Designing an antibody Fv against a Bacteroidaceae HTH domain-containing protein

Target sequence: MNTLVQLHRILELHQLIRSERTGHYTDLAAKLHVSVRTISNYFDELREMGAKIGFDELHTTYYYKNGFDMVYRFEIKVSSTEDNMLREEPTRISDG

Starting Fv: VH: QVQLQQPGAELVKPGASVKLSCKASGYTLENDDIHWVKQRPGRGLEWIGRIIFENGDTKYNEKFKSKATLTVDKPSSTAYMQLSSLTSEDSAVYYCARGPVFSDDSFPYWGQGTTVTVSS VL: QAVVTQESALTTSPGETVTLTCRSSTGAVTGGYSANWVQEKPDHLFTGLIGGTDSRRPGVPARFSGSLIGNKAALTITGAQTEDEAIYFCALYFKTSWVFGGGTKLTVL

The predicted pose of the binder on its target:
């Protein structure tokens, strides 16, 4: 649960930066319900992924200086082995 | 267009402590962190640490954790660095630098530096 | 811990293109290291030139550019001028701390 919550928060932070709607870093901490230290850690993680992040004083927002975007696809599937798989018996070679 | 003011020199004795100041003007500091950097001739620059002005949150270079203490005084727009247990190795020019918190542009503006001389 | 390495000295001539490099002991320098380039002129005059690897600061002449070349961060001066004679430091953001290189003394003759 904590791992999924952190992933959700990092993705939300990403979307705020990409849409240039972050506000001040304290606003980010409030919006995401985390400490400033946690926000700092999230920024570090985004940078490790290749993000280049600036701050626009006029519009009071962080923004990406590069074309950074996180594109992901998350699917949960439960496959039935009866429907999709036919396991063949191994061919045995008898001693002769 | 002076943005960071530092005293020019401090003369101190071995074993003592010194508190260096960095007074900001022109911009509000609430969106900035203040970095401290040590320069000795031939040794390049060493990052000591940074403090977020608004809330006092600090990060330190491990090398300096027991040497330096960073603080801020919001009413005077001043950041401080205290250096403890001074030795000749601490004789250097110390700079403060500022930039937006969490921005990749961390060192746009620098003070003129304070020359600390630890006399024997 | 991480060591950031720069050429100790380079010599160029007015009008020439010179490239300064910045290497990390931990491996290739990527955009995540957020390379910053800082110029030191005489009397301890420090000026930030480049942040975020390639973002030139307002007021910095267009002849200065930042990039990644091979496994290193690079500062390129296209058409060097005599006033570009200075010491140039790079700083890389490694995990939770900044590490400066030793500086490159650029001489323009």
């Amino acid at each position: 649960m904590n791992t999924l919550v952190q992933l959700h928060r990092i993705l939300e932070l990403h979307q705020l930066i990409r849409s240039e709607r972050t506000g001040h870093y304290t606003d980010l901490a409030a919006k995401l319900h985390v400490s400033v230290r946690t926000i700092s850690n999230y920024f570090d993680e985004l940078r490790e992924m290749g993000a280049k992040i600036g701050f626009d004083e006029l519009h009071t927002t962080y923004y990406y200086k590069n074309g950074f975007d996180m594109v992901y696809r998350f699917e949960i599937k439960v496959s039935s082995t009866e429907d999709n798989m036919l396991r063949e018996e191994p061919t045995r070679i008898s001693d002769g | 267009q002076v943005q960071l003011q530092q005293p020019g020199a401090e003369l101190v004795k071995p074993g003592a402590s010194v508190k260096l100041s960095c007074k900001a003007s022109g911009y509000t500091l609430e969106n900035d962190d203040i970095h401290w950097v040590k320069q000795r001739p031939g040794r390049g620059l060493e990052w000591i640490g940074r403090i977020i002005f608004e809330n006092g949150d600090t990060k330190y270079n491990e090398k300096f954790k027991s040497k330096a203490t960073l603080t801020v005084d919001k009413p005077s727009s001043t950041a401080y660095m205290q250096l403890s247990s001074l030795t000749s190795e601490d004789s250097a020019v110390y700079y403060c630098a500022r930039g937006p918190v969490f921005s990749d542009d961390s060192f746009p503006y620098w003070g003129q530096g304070t020359t600390v001389t630890v006399s024997s | 811990q991480a060591v950031v390495t720069q050429e100790s000295a380079l010599t160029t001539s007015p009008g020439e293109t010179v490239t300064l490099t910045c290497r990390s002991s931990t491996g290739a320098v990527t955009g995540g290291y957020s390379a910053n380039w800082v110029q030191e002129k005489p009397d301890h005059l420090f000026t930030g030139l480049i942040g975020g690897t390639d973002s030139r600061r307002p007021g910095v002449p267009a002849r200065f550019s930042g990039s990644l070349i091979g496994n290193k961060a690079a500062l390129t001066i296209t058409g060097a001028q005599t006033e570009d004679e200075a010491i140039y430091f790079c700083a890389l953001y490694f995990k939770t701390s900044w590490v400066f290189g030793g500086g490159t003394k650029l001489t323009v003759l």

The site spans helical residues (including Tyr25, Arg37, Ile39, Ser40, Phe43, Asp44 and Arg47), strand residues (Ile53, Gly54, Phe55 and Tyr62) and loop residues (including His24, Lys52, Glu57 and Lys65). Target residues have no prefix, while H: and L: mark the binder's heavy and light chains, each numbered sequentially. All structures and effects here come from computational prediction, and none is measured. The baseline is the best design so far, initially the starting Fv, and each trial is built on it and compared with it.

In trial 1, H:I52W/H:F102T/L:G31E seems to hurt predicted binding badly. In the baseline, H:Phe102 in CDR-H3 lies against Tyr25, Ile39, Ser40, Phe43 and Tyr62, H:Ile52 in CDR-H2 rests on Tyr25, and L:Gly31 in CDR-L1 grazes Lys52. The variant cannot be placed reliably on the target. Threonine is probably too small and polar to replace the ring, though the other mutations may contribute.

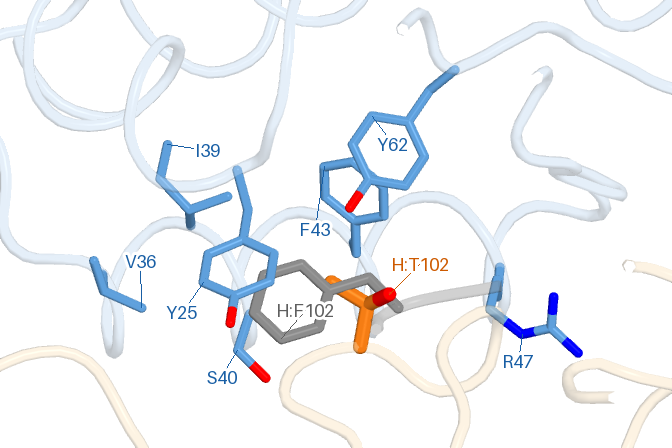
H:F102T among target Tyr25, Ile39, Phe43 and Tyr62, with the old side chain gray, the new one orange and target residues blue. Throughout, dashed lines are the polar contacts of just the one model drawn; the text follows the consensus of the predictions, so the two can differ.

Trial 2, H:N31R/H:D104N/H:D105N, is predicted to be much weaker than the baseline. It removes the CDR-H3 charges that pair H:Asp104 with Arg47 and H:Asp105 with Lys65, and puts arginine where H:Asn31 of CDR-H1 meets His24 and Phe55. No dependable complex emerges. A more positive binder plausibly suits this basic patch poorly.

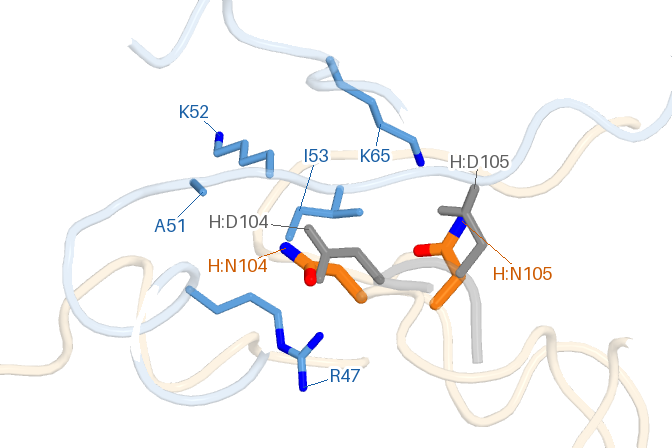
H:D104N/H:D105N with target Arg47, Lys52, Ile53 and Lys65.

Scoring L:S55D in trial 3 suggests poorer binding. This CDR-L2 serine sits against Lys65, and aspartate keeps that contact while adding a salt bridge. The L:Gly52 backbone also gains a hydrogen bond to Lys52, but H:Pro100 leaves Phe55. These largely favorable changes do not readily explain the decline.

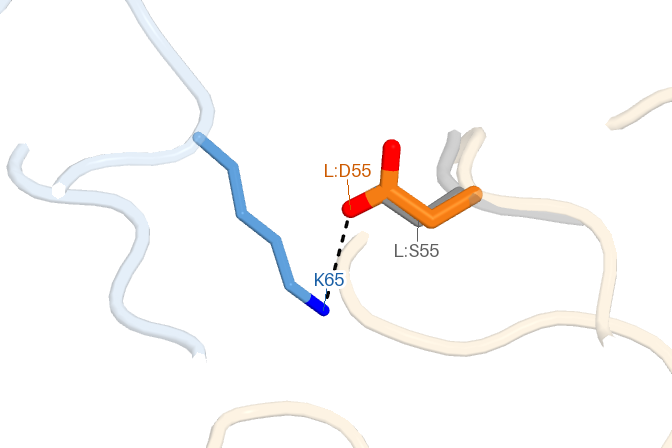
L:S55D beside target Lys65.

In trial 4, H:D105I decreases the binder's predicted affinity. The aspartate forms a salt bridge with Lys65, whereas isoleucine only brushes that residue. A hydrocarbon side chain apparently cannot make up for the lost charge pairing.

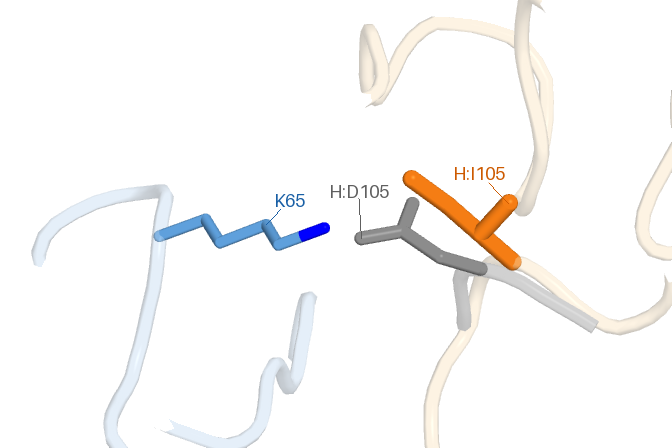
H:D105I beside target Lys65.

In the H:I52L/H:V101I/L:D54Q variant of trial 5, modelled recognition of the target about equals the baseline's. Both heavy-chain replacements still lean on Tyr25, and H:Ile101 keeps the backbone hydrogen bond to Tyr62. L:Gln54 trades a salt bridge with Lys52 for simple packing, while H:Tyr27 reaches Glu57 and H:Ser103 meets Gly54. Each change may be harmless, or gains and losses may cancel. The baseline stays.

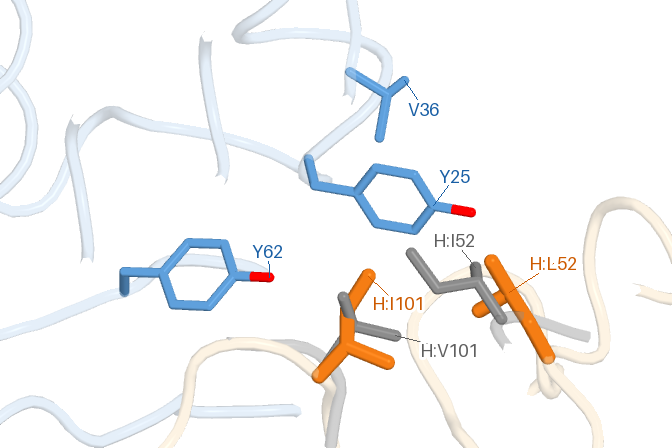
H:V101I/H:I52L with target Tyr25, Val36 and Tyr62.

In trial 6, H:F102R/L:G52K/L:T53I appears very damaging to predicted binding, and the complex is left uncertain. Arginine replaces the phenylalanine in a largely hydrophobic pocket, where a charge would be costly to bury. Both light-chain positions lie at the edge of Lys52, so the added lysine could also be repelled.

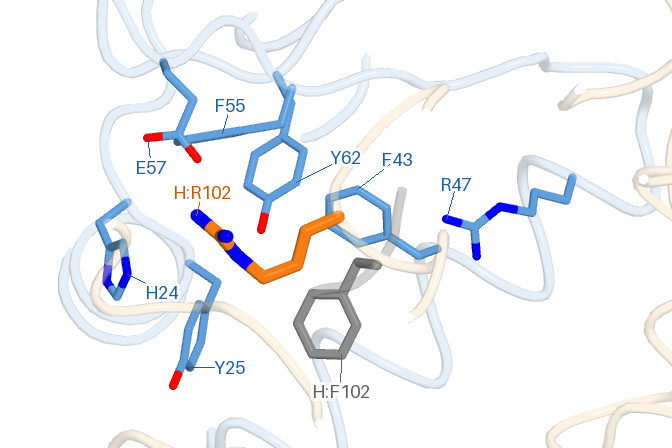
H:F102R laid onto the earlier design's pose, with target Tyr25, Phe43, Arg47 and Tyr62.

Trial 7, L:S55K, comes out weaker than the baseline in the prediction. The lysine lies against Tyr63 instead of Lys65, and the binder shifts. H:Glu30 gains a backbone hydrogen bond to Tyr25, but L:Asp54 loses its salt bridge with Lys52, H:Asn31 leaves Phe55 and H:Ile52 leaves Tyr25. Repulsion from the target's lysines may drive the movement.

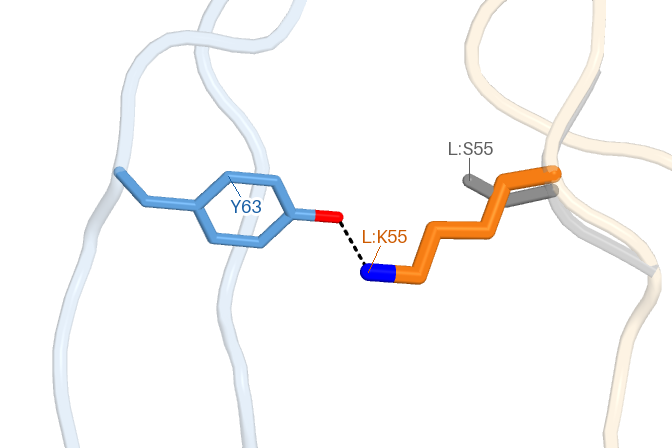
L:S55K with target Tyr63, the old binder laid onto the new pose.

Scoring H:D104N alone in trial 8 points to poorer binding. Asparagine preserves the hydrogen bonds to the Ile53 backbone and the contact with Lys52, and H:Ser103 gains its own bond to that backbone. However, the salt bridge with Arg47 and the packing on Ile53 disappear. The likely cost is giving up Arg47 without another contact to it.

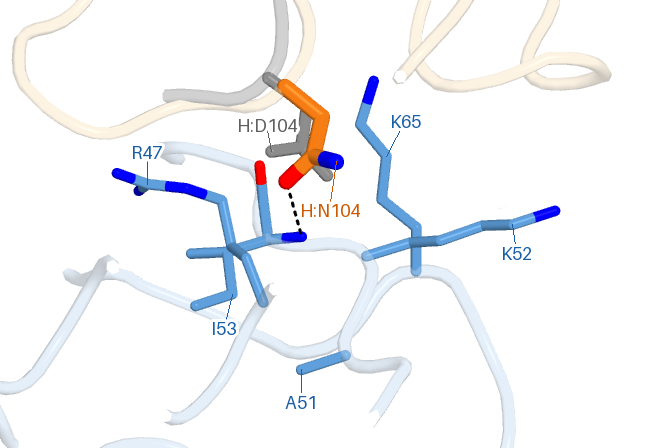
H:D104N with target Arg47, Lys52 and Ile53.

In trial 9, H:N31I/H:D32Y/L:S55D lowers the computed affinity. H:Ile31 keeps His24 and Phe55 and adds Glu57, and H:Tyr32 replaces a like-charge approach to Glu57 with a hydrogen bond. L:Asp55 again pairs with Lys65, and the H:Glu30 backbone bonds to Tyr25. The contacts leave the result unexplained, although L:S55D alone also fares worse on this baseline.

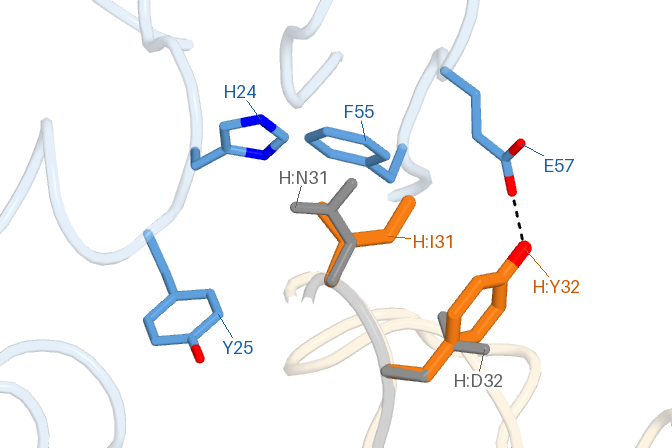
H:N31I/H:D32Y with target His24, Tyr25, Phe55 and Glu57.

With H:F102I in trial 10, predicted recognition is far poorer than in the baseline, and no trustworthy binding arrangement remains. This isolates the position and shows that being hydrophobic is not enough. The shorter, branched isoleucine probably cannot span Tyr25, Ile39, Phe43 and Tyr62 as the flat ring does.

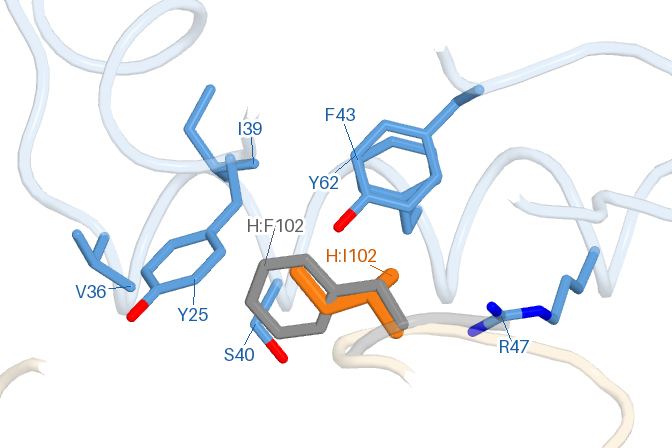
H:F102I among target Tyr25, Ile39, Phe43 and Tyr62.

In trial 11, H:D57E seems to do little to predicted binding. The CDR-H2 aspartate hardly reaches Arg37, while the longer glutamate forms a salt bridge with it. Solvent exposure and side-chain flexibility may offset the attraction. The mutation is not kept.

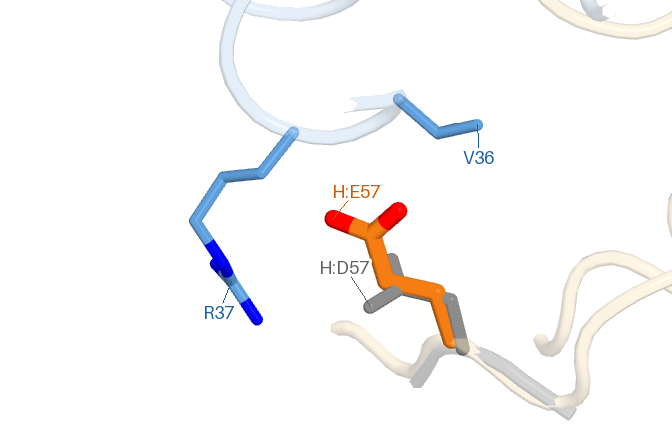
H:D57E with target Val36 and Arg37.

Trial 12, H:I52L/H:S103T/H:D104T, is predicted to be much stronger than the baseline. H:Ser103 only skims the target, but threonine, with its extra methyl group, settles against Ile53, Gly54, Phe55 and Tyr62. H:Thr104 keeps the bonds to the Ile53 backbone and packs against Lys52 and Arg47, where the asparagine of trial 8 loses Arg47. H:Leu52 stays on Tyr25, and L:Ser55 eases away from Lys65. A closer CDR-H3 fit along the strand is a plausible cause, though no mutation is isolated. All three enter the baseline.

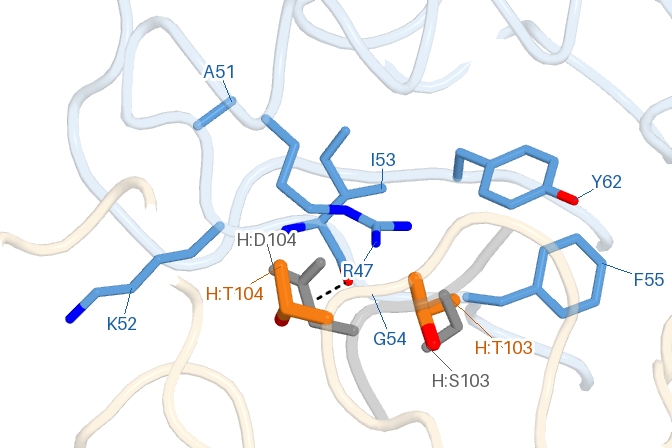
H:D104T/H:S103T with target Arg47, Lys52, Ile53, Gly54, Phe55 and Tyr62.

Scoring L:S55D on this baseline in trial 13 suggests better binding. The serine now barely reaches Lys65, and aspartate forms salt bridges with both Lys52 and Lys65. In trial 3 it bridges only to Lys65, so its value seems to depend on the surrounding design, perhaps through a subtly different position or the removal of the H:Asp104 charge. It is carried forward.

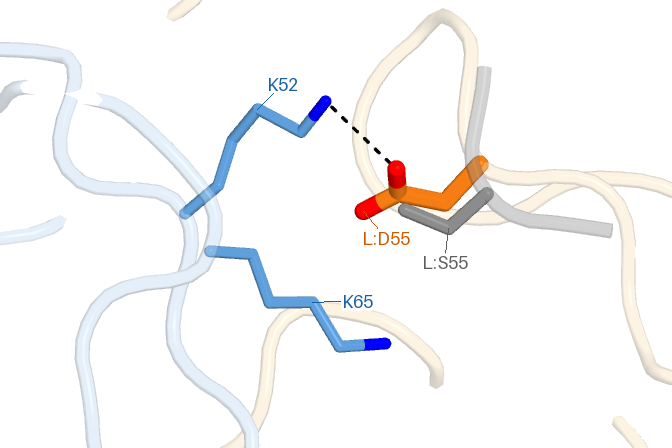
L:S55D with target Lys52 and Lys65.

In trial 14, H:E30A/H:N55A/H:V101A increases predicted affinity. H:Ala55 in CDR-H2 keeps the asparagine's contact with Val36 and adds packing and a backbone hydrogen bond to Tyr25. H:Ala101 retains the valine's contacts with Tyr25 and Tyr62, while position H:30 stays peripheral. H:Asn31 gains contact with His24 and a bond to the Tyr25 backbone. Together, the smaller side chains may let the loops close around Tyr25. All three join the baseline.

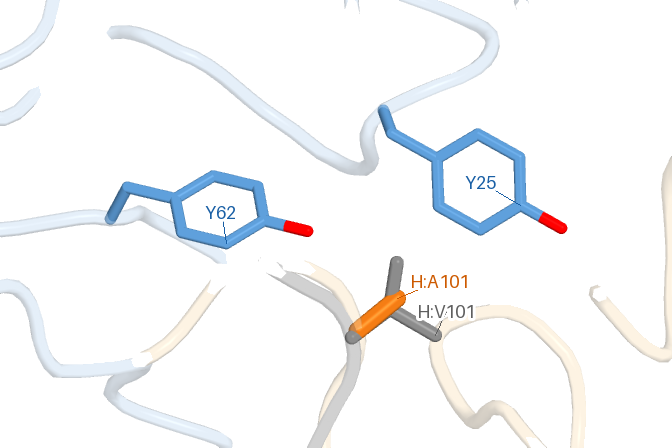
H:V101A with target Tyr25 and Tyr62.

In the H:A30H/H:K59R/H:A101I variant of trial 15, modelled recognition is poorer than in the baseline. H:His30 bonds to His24, H:Arg59 adds Asn41 to the lysine's partners Ser40 and Asp44, and H:Ile101 keeps the alanine's contacts. However, H:Asn31 gives up Tyr25 for a bond to His24, and H:Thr103 loses Tyr62. Added bulk may loosen this closer fit, although isoleucine at H:101 is tolerated in trial 5's combination.

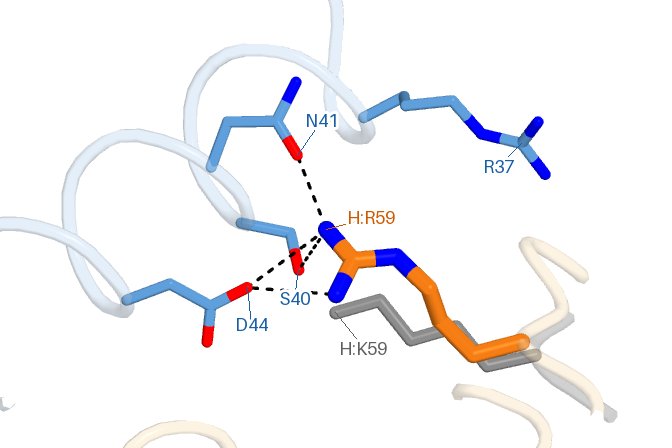
H:K59R with target Arg37, Ser40, Asn41 and Asp44.

The best design is that of trial 14, carrying H:E30A/H:I52L/H:N55A/H:V101A/H:S103T/H:D104T/L:S55D. Its interface is confidently modelled, and it is predicted to bind far better than the starting Fv.

Final Fv: VH: QVQLQQPGAELVKPGASVKLSCKASGYTLANDDIHWVKQRPGRGLEWIGRILFEAGDTKYNEKFKSKATLTVDKPSSTAYMQLSSLTSEDSAVYYCARGPAFTTDSFPYWGQGTTVTVSS VL: QAVVTQESALTTSPGETVTLTCRSSTGAVTGGYSANWVQEKPDHLFTGLIGGTDDRRPGVPARFSGSLIGNKAALTITGAQTEDEAIYFCALYFKTSWVFGGGTKLTVL

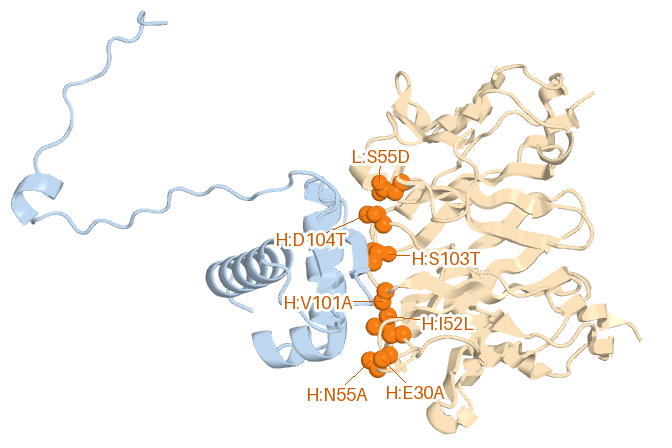
The final complex, with the target pale blue, the binder pale orange and side chains that differ from the start as orange spheres.

The predictions favor an interface centered on CDR-H3, with phenylalanine at H:102 in the pocket of Tyr25, Ile39, Phe43 and Tyr62. Beside it, they favor threonines at H:103 and H:104, which pack along the strand and preserve backbone bonding to Ile53. Around Tyr25, they favor alanines at H:30, H:55 and H:101, tested as a group, with an aliphatic residue at H:52 and H:Asn31 free to hydrogen-bond. Charges complete the final model: L:Asp54 and L:Asp55 face the Lys52 and Lys65 patch, H:Asp57 meets Arg37, H:Lys59 meets Asp44, and L:Lys95 meets Glu45 and Glu48. The predictions argue against threonine, arginine or isoleucine at H:102, asparagine at H:104, isoleucine at H:105 and positive charge at L:55. An added salt bridge does not guarantee a predicted gain, and aspartate at L:55 is favored only after the heavy-chain changes of trial 12.